The target is holo-[acyl-carrier-protein] synthase from Pseudomonadota.

Target sequence: MIYAIGHDIVENRRIEHMLSRYGNRSLSRILTPLELELLEKRSDKIKFVAKRFAAKEAFAKACGTGLREPVLLSNISILNDELGKPFFKLAKILDEWLLTRGILRCHLSLSDERSLSSAIVIFES

Starting nanobody, numbered sequentially along the chain: DVQLVESGGGLVQPGGSLRLSCAASESVSDINAGAWYRQGPGEQRELVAVILSSGATIYADSVKGRFTISRDNAKNMVYLLMSNLRPEDTAVYYCNRSVTGPWGQGTQVTVSS

Predicted structure:
């Protein structure tokens, strides 16, 4: 059964402007250390960051809490499996918090175009 | 790939007891939490019990005082001891260890009236 859905769209230029104004160090406000390691291997860094920001915003919308403890950017990582499919890796405190809410699974889908990145998050119970 | 296997279900009389077990086929991350869910005939799944990494436990109101969730971290096992069973406890019981981890097939518990 669908417990909740979150959706977010991010303009890729928003990430470009953030980097231009605040430099690469601003990336640690959005990305976890694990994601920063993955970013170093990517050719299109802007879309990588934009998709993950969209995913984390969509996650927070699905939670219904906004970005508040334990639903923090630092507690959410987006990784890819060997086929390139994105999936969540969550900090222990956040994973457990979702279990207490009766959520069984979290699903993620990412899309992008020239100017936009988007994410859909579905919580299943 | 990791699989969860629930076991210990069966047919039991009202007032009886069962202990459910949840085994993982391989080591499953550093998450030591566990949860039990159940789904009765024609019903939605409902949370039954959670044990957090801290050891703290949370129970659905319908099972408080009758069910006990526990774990054995050395064996990577989560348990549900069900006592004083009632016909409304009849369901397929599923364990869960992580919202991003695998599901099991569940174990049937049937309480005859």
């Amino acid at each position: 059964m669908i417990y909740a859905i979150g959706h977010d769209i991010v303009e890729n230029r928003r990430i470009e402007h953030m980097l231009s104004r605040y430099g690469n160090r601003s990336l640690s406000r959005i990305l976890t250390p694990l994601e920063l390691e993955l970013l170093e291997k990517r050719s299109d860094k802007i879309k990588f960051v934009a998709k993950r920001f969209a995913a984390k915003e969509a996650f927070a919308k699905a939670c219904g809490t906004g970005l508040r403890e334990p639903v923090l950017l630092s507690n959410i990582s987006i990784l890819n499996d060997e086929l390139g499919k994105p999936f969540f890796k969550l900090a222990k405190i956040l994973d457990e918090w979702l279990l207490t809410r009766g959520i069984l699974r979290c699903h993620l889908s990412l899309s992008d175009e020239r100017s936009l990145s988007s994410a859909i998050v579905i919580f299943e119970s | 790939d990791v699989q969860l296997v629930e076991s210990g279900g069966g047919l039991v009389q009202p007032g009886g007891s069962l202990r459910l077990s949840c085994a993982a086929s391989e080591s499953v991350s550093d998450i030591n939490a566990g949860a039990w869910y159940r789904q009765g005939p024609g019903e939605q799944r409902e949370l039954v019990a959670v044990i957090l990494s801290s050891g703290a436990t949370i129970y659905a109101d319908s099972v408080k005082g009758r069910f006990t969730i526990s774990r054995d971290n050395a064996k990577n096992m989560v348990y549900l001891l069900m006592s004083n069973l009632r016909p409304e406890d009849t369901a397929v019981y599923y364990c869960n260890r992580s919202v991003t981890g695998p599901w099991g097939q569940g174990t049937q518990v049937t309480v005859s009236s």

Every structure and effect described here comes from a structure prediction model, and no binding was measured.

## Trial 1: positions 33, 53 and 96

The binder changes from A to V at position 33 in CDR1, S to I at 53 in CDR2, and N to M at 96 in CDR3. Predicted affinity is higher, and this design becomes the reference.

A33 touched only target E96, whereas V33 also reaches target D95 and L99 on the same helix. I53 gives up serine's side-chain hydrogen bond to target E96, keeps the backbone one, and rests against that residue and target K92. M96 trades hydrogen bonds to target R105 and the L104 backbone for nonpolar contact with L104, while staying against L99. Binder Y37 switches its hydrogen bond from the target L99 backbone to R105.

Better cover for the target's leucines plausibly outweighs the lost polar contacts, though no single mutation can take the credit.

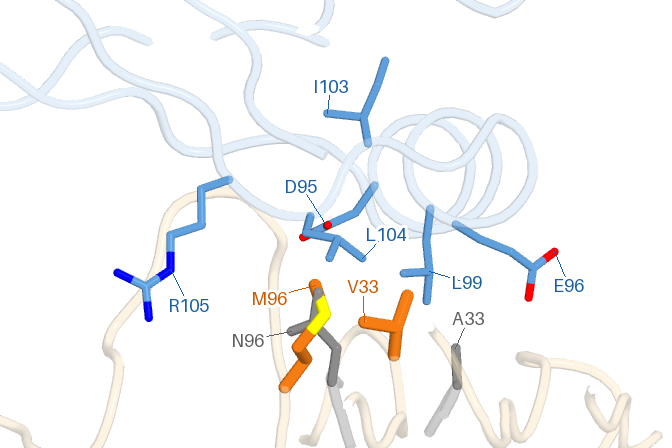
Binder mutations N96M and A33V near target D95, E96, L99, L104 and R105, with old side chains in gray, new ones in orange and target residues in blue. Throughout, dashed lines are the polar contacts of just the one model drawn; the text goes by what most predictions agree on, which may be fewer bonds.

## Trial 2: positions 30 and 100

With D to E at binder position 30 and T to Y at 100, the design ranks far worse than the reference.

The model cannot place this variant reliably, so only the old contacts offer clues. D30, in CDR1, merely grazes target K92. T100, in CDR3, sits against target F88 and L90 and hydrogen bonds to the F88 backbone. A tyrosine ring may be too large for that spot.

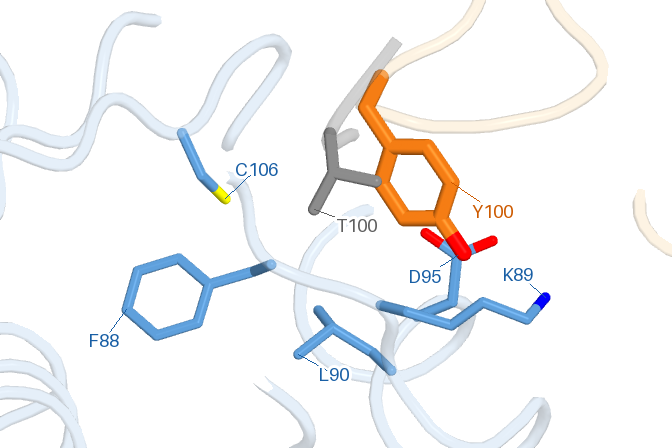
Binder mutation T100Y with target F88, L90 and C106.

## Trial 3: positions 33 and 96

V to P at binder position 33 comes with a reversion, M to N at 96. The pair is disfavored by the calculation.

P33 still meets target E96 and L99 but loses D95. N96 regains its hydrogen bond to the target L104 backbone at the cost of methionine's packing against that residue, and binder Y37 returns to the target L99 backbone. The result fits a preference for nonpolar contact here, although proline could also be straining CDR1.

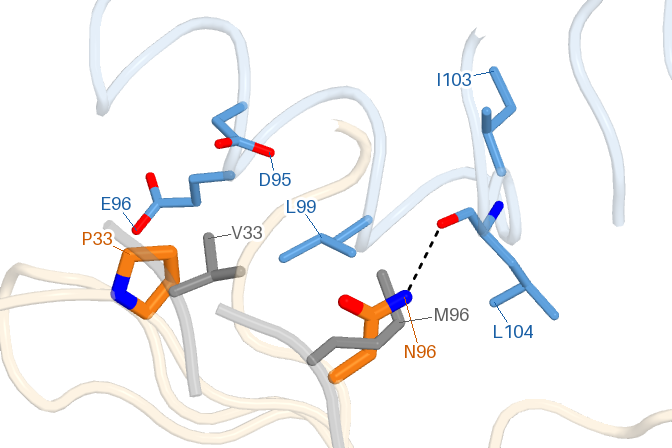
Binder mutations V33P and M96N with target D95, E96, L99 and L104.

## Trial 4: positions 32 and 98

Binder mutations N to K at position 32 and S to H at 98 make predicted affinity much lower.

In the reference, N32 lies against target K92 and D95, hydrogen bonding to D95 and to the backbone of L90. Binder S98 also hydrogen bonds to D95. The variant has no dependable docking arrangement, perhaps because larger side chains cannot reproduce this compact polar network.

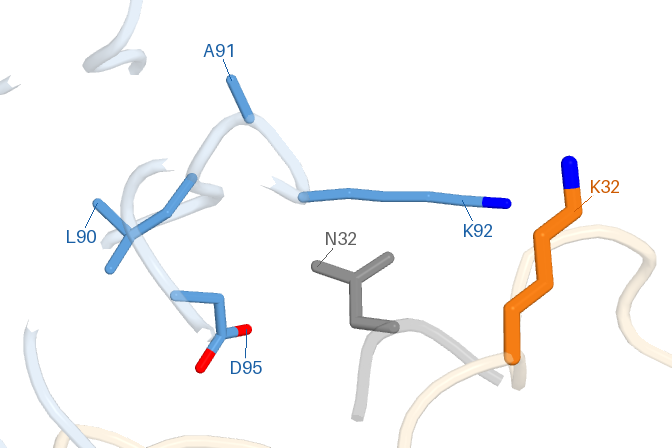
Binder mutation N32K laid onto the reference pose, beside target L90, K92 and D95.

## Trial 5: positions 53, 98 and 100

Next come I to R at binder position 53, S to Y at 98, and T to E at 100. Together they are strongly disfavored by the calculation.

The modelled complex is too uncertain to read, and each change carries a risk. Arginine brings positive charge near target K92, though the acidic E96 is also close. Tyrosine replaces a small partner of target D95, and glutamate puts a charge beside the hydrophobic target F88 and L90.

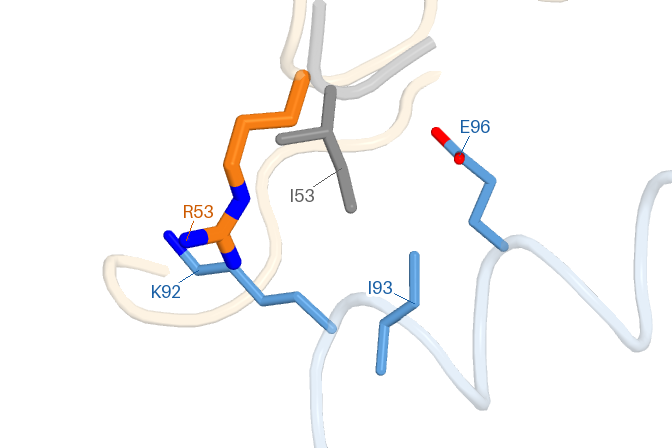
Binder mutation I53R superimposed on the reference pose, with target K92, I93 and E96.

## Trial 6: positions 98 and 99

Changing S to N at binder position 98 and V to K at 99 gives a design that ranks far worse.

Binder V99 normally nestles among target L98, L99 and L104, while its backbone hydrogen bonds to target D95 and the C106 backbone. Burying lysine among leucines should be costly, and asparagine may not match serine's bond to D95. With no trustworthy structure for the variant, both remain inferences.

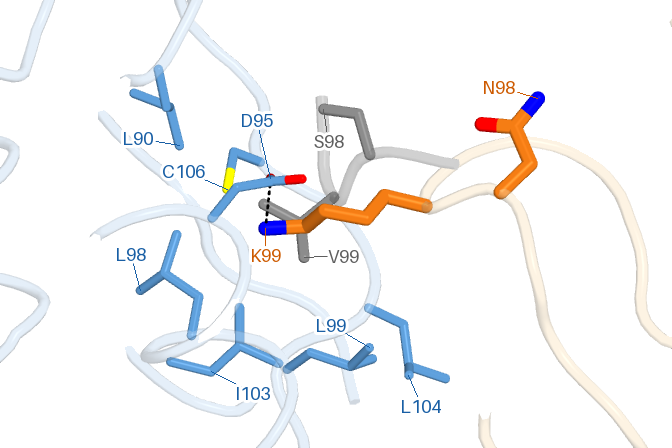
Binder mutations V99K and S98N among target D95, L98, L99, L104 and C106.

## Trial 7: positions 31, 53 and 100

The binder takes I to V at positions 31 and 53, and T to V at 100. Predicted affinity is lower than for the reference.

Position 31 still only brushes target K92, and V53 keeps isoleucine's partners. V100 stays against target F88 and L90 and adds C106, but has no hydroxyl to bond with the F88 backbone. Because valine and threonine are similar in shape, that missing bond is a reasonable suspect. Binder R45 also loses touch with target S125.

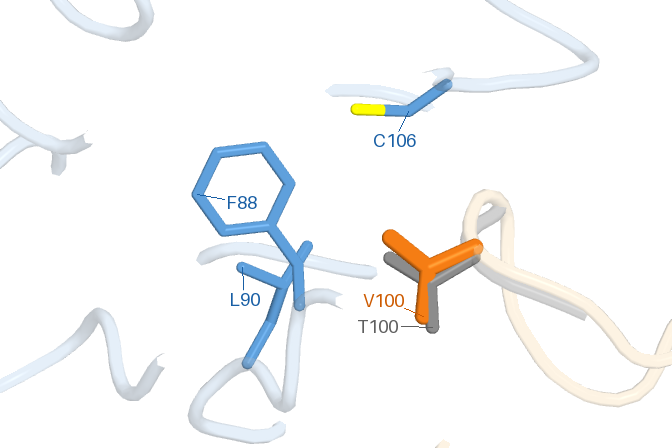
Binder mutation T100V next to target F88, L90 and C106.

## Trial 8: positions 32 and 99

The calculation strongly disfavors N to R at binder position 32 combined with V to I at 99.

No clear binding mode emerges. Arginine, like lysine earlier, replaces N32's short hydrogen-bonding group with a long positive one beside target K92. Isoleucine adds just one carbon at 99, which could matter if the fit among the target's leucines is tight, but its own effect is unknown.

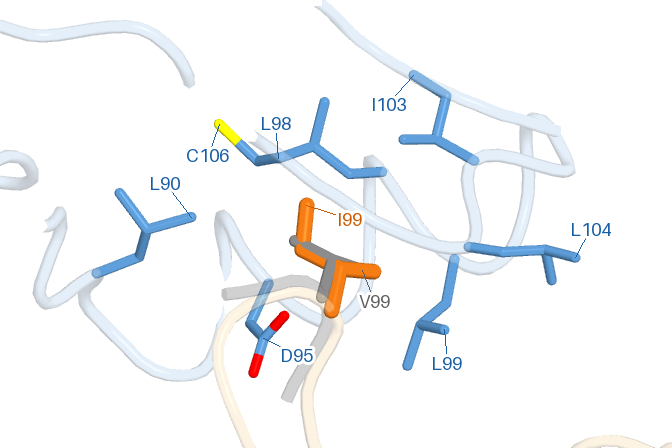
Binder mutation V99I with target L98, L99, L104 and C106.

## Trial 9: positions 31 and 52

After I to E at binder position 31 and L to N at 52, predicted affinity is much lower.

I31 has little contact to lose, while L52, in CDR2, leans on target E96. Glutamate's carbon stem offers a nonpolar surface that asparagine may cover poorly. The variant's placement is uncertain, though, and this modest contact does not fully explain so large a drop.

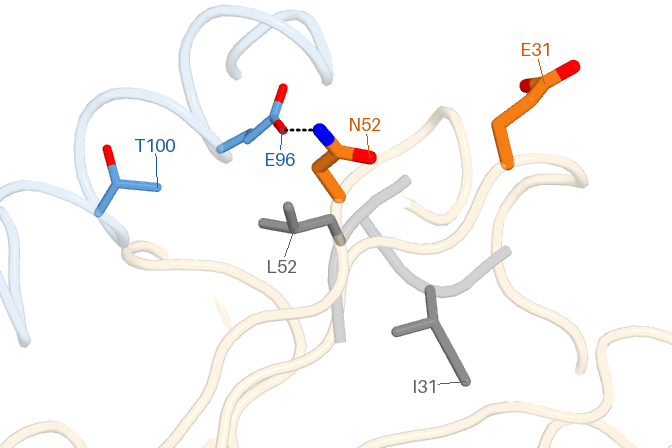
Binder mutations L52N and I31E with target E96 and T100.

## Trial 10: positions 35, 52 and 98

This variant carries A to G at binder position 35, L to Q at 52, and S to D at 98. It ranks far worse.

Glycine removes the methyl group that touches target L99, and glutamine makes the contact with target E96 more polar. Aspartate puts a negative charge where serine bonded to the negative target D95. Repulsion is a plausible cause, but the model offers no reliable complex to check.

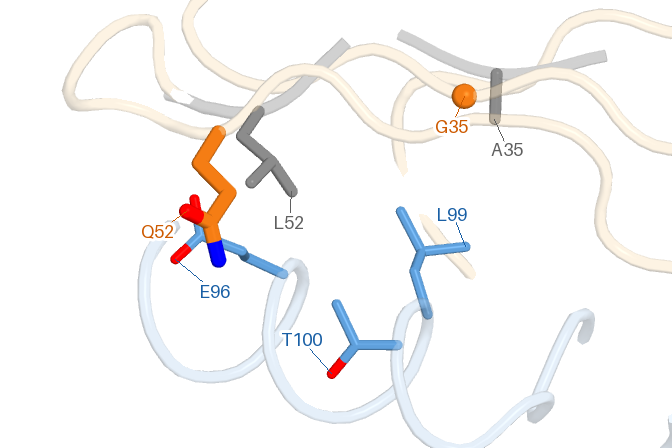
Binder mutations L52Q and A35G with target E96, L99 and T100.

## Trial 11: positions 53 and 98

I to P at binder position 53, paired with S to T at 98, is heavily disfavored by the calculation.

The binder's position on the target becomes unclear. I53 uses its backbone to hydrogen bond with target E96, and proline lacks the amide hydrogen for such a bond. Threonine keeps a hydroxyl at 98, though its extra methyl could hinder the approach to target D95.

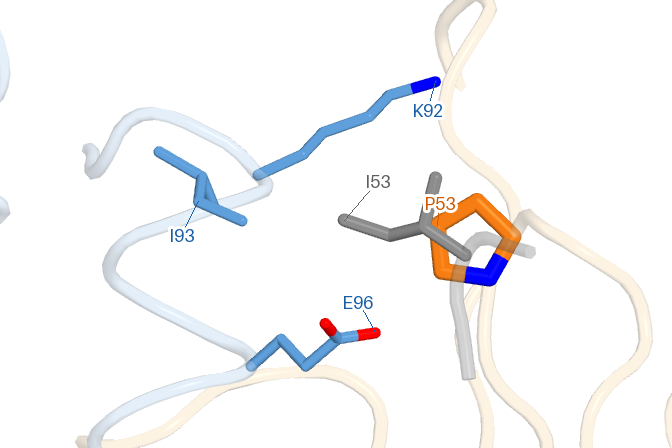
Binder mutation I53P overlaid on the reference pose, near target K92, I93 and E96.

## Trial 12: positions 34 and 58

With G to A at binder position 34 in CDR1 and I to K at 58 in CDR2, the design ranks better and becomes the new reference.

Neither position holds a steady target contact before or after. Elsewhere, binder D1 gains a backbone hydrogen bond to target E82, binder T100 reaches target C106, and binder A35 loses target L99. These shifts do not clearly explain the gain. Alanine may stiffen the backbone, and lysine may suit a solvent-facing site.

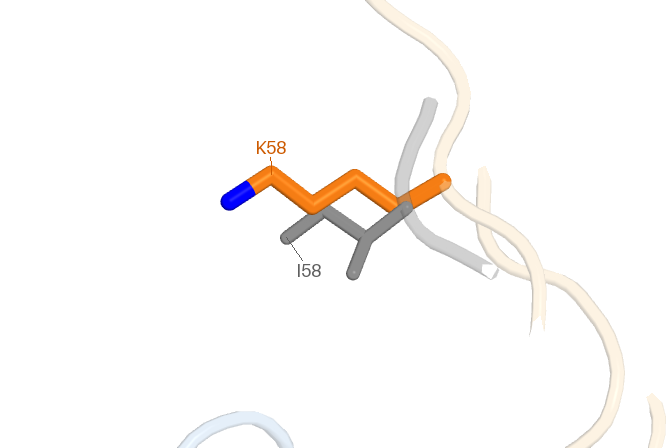
Binder mutation I58K, with no target residue near enough to draw.

## Trial 13: positions 50 and 98

Predicted affinity is far lower than for the new reference when the binder takes V to M at position 50 and S to A at 98.

V50, in CDR2, helps cover target L99, and the longer methionine might crowd it. Alanine removes the hydroxyl that bonds to target D95, so excess bulk cannot be the issue at 98 here. The variant's structure is too doubtful to separate these ideas.

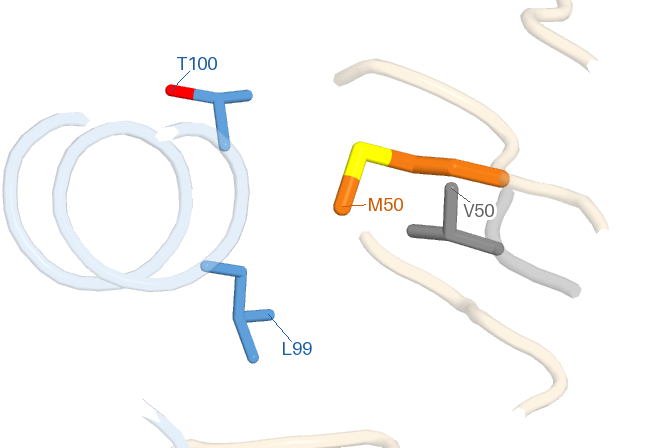
Binder mutation V50M with target L99 and T100.

## Trial 14: positions 31, 96 and 100

The binder mutations are I to V at position 31, M to Y at 96, and T to F at 100. The result ranks much worse.

The model settles on no convincing complex. V31 allowed one in trial 7, so suspicion falls on the rings. Tyrosine may fit target L99 and L104 less easily than flexible methionine, while phenylalanine adds bulk and cannot make threonine's bond to the target F88 backbone.

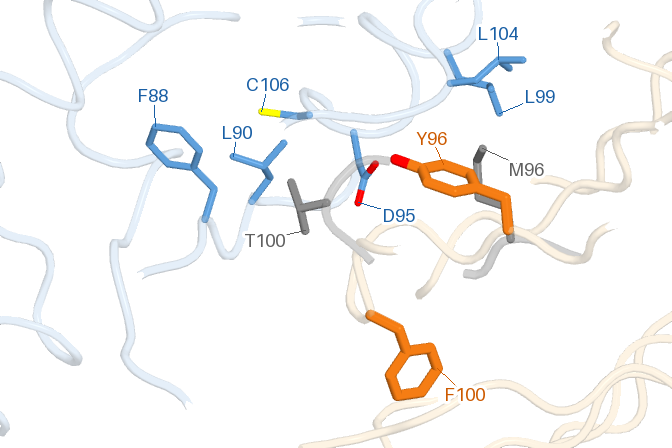
Binder mutations T100F and M96Y laid onto the reference pose, with target F88, L90, L99 and L104.

## Trial 15: positions 33 and 100

V to D at binder position 33 and T to A at 100 are strongly disfavored as a pair.

V33 rests on target D95 and L99, so aspartate would face a like charge and a hydrophobic side chain. Alanine at 100 gives up the hydroxyl and probably some contact with target F88, L90 and C106. Either could explain why the docking becomes unreliable.

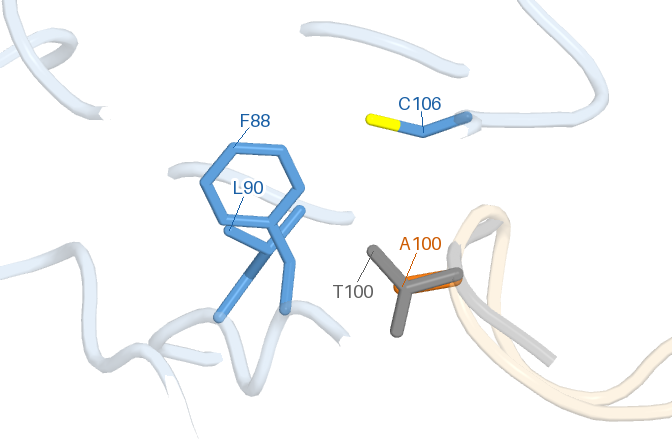
Binder mutation T100A beside target F88, L90 and C106.

## Trial 16: positions 30, 52 and 96

Combining D to N at binder position 30, L to F at 52, and M to A at 96 leaves predicted affinity much lower.

D30 hardly meets the target. Alanine is probably too short to replace methionine against target L99 and L104, and phenylalanine may fit poorly against target E96. The predicted complex is too uncertain to confirm either.

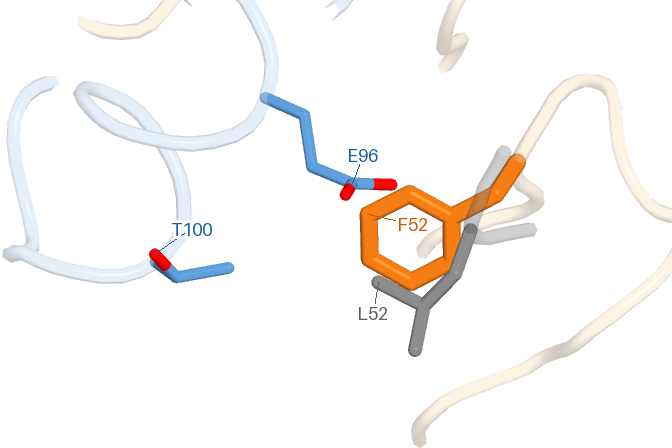
Binder mutation L52F placed on the reference pose, with target E96 and T100.

## Trial 17: positions 33 and 52

With V to H at binder position 33 and L to Y at 52, the design ranks far worse.

Both mutations swap aliphatic side chains for rings along the target helix bearing D95, E96 and L99. Crowding is a possible cause, though the model yields no reliable arrangement.

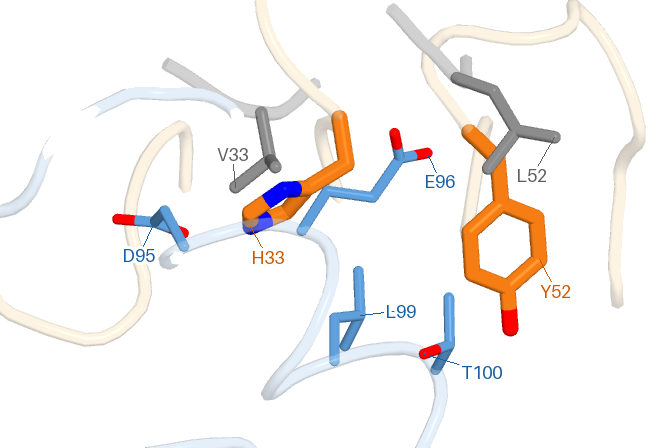
Binder mutations V33H and L52Y with target D95, E96, L99 and T100.

## The best design and what the target wants

The best design comes from trial 12 and ranks far better than the start, with a confidently predicted interface. It carries A to V at position 33, G to A at 34, S to I at 53, I to K at 58, and N to M at 96.

Final sequence: DVQLVESGGGLVQPGGSLRLSCAASESVSDINVAAWYRQGPGEQRELVAVILISGATKYADSVKGRFTISRDNAKNMVYLLMSNLRPEDTAVYYCMRSVTGPWGQGTQVTVSS

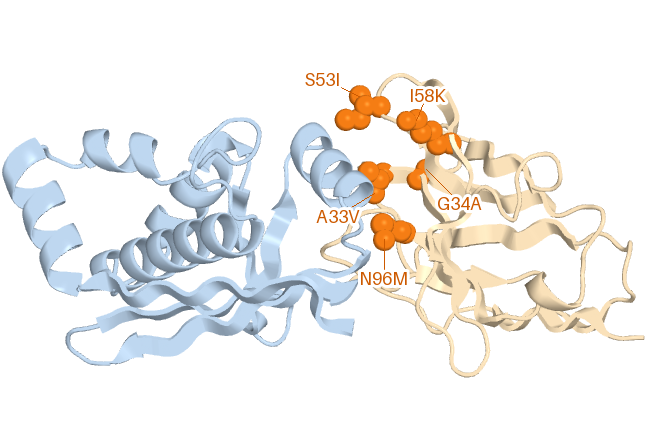
The whole final complex, with the target in pale blue, the binder in pale orange and side chains that differ from the start as orange spheres.

The predictions favor moderately sized nonpolar side chains around target L99 and L104, supplied by binder V33, L47, V50, M96 and V99. Binder L52 and I53 extend that cover to target E96. The framework contributes too, with binder Y37 and W103 meeting target R105, and binder R45 forming a salt bridge with target E124.

They also favor small polar side chains at the hydrogen-bonding sites: binder N32 and S98 for target D95, and binder T100 for the target F88 backbone. Every variant that replaces one of these ranks worse, although always alongside other mutations.

The calculations argue against aromatic rings at binder positions 33, 52, 96, 98 and 100, charges at 32, 33 and 98 to 100, and proline at 33 or 53. Since no mutation is tested alone, these are patterns across combinations.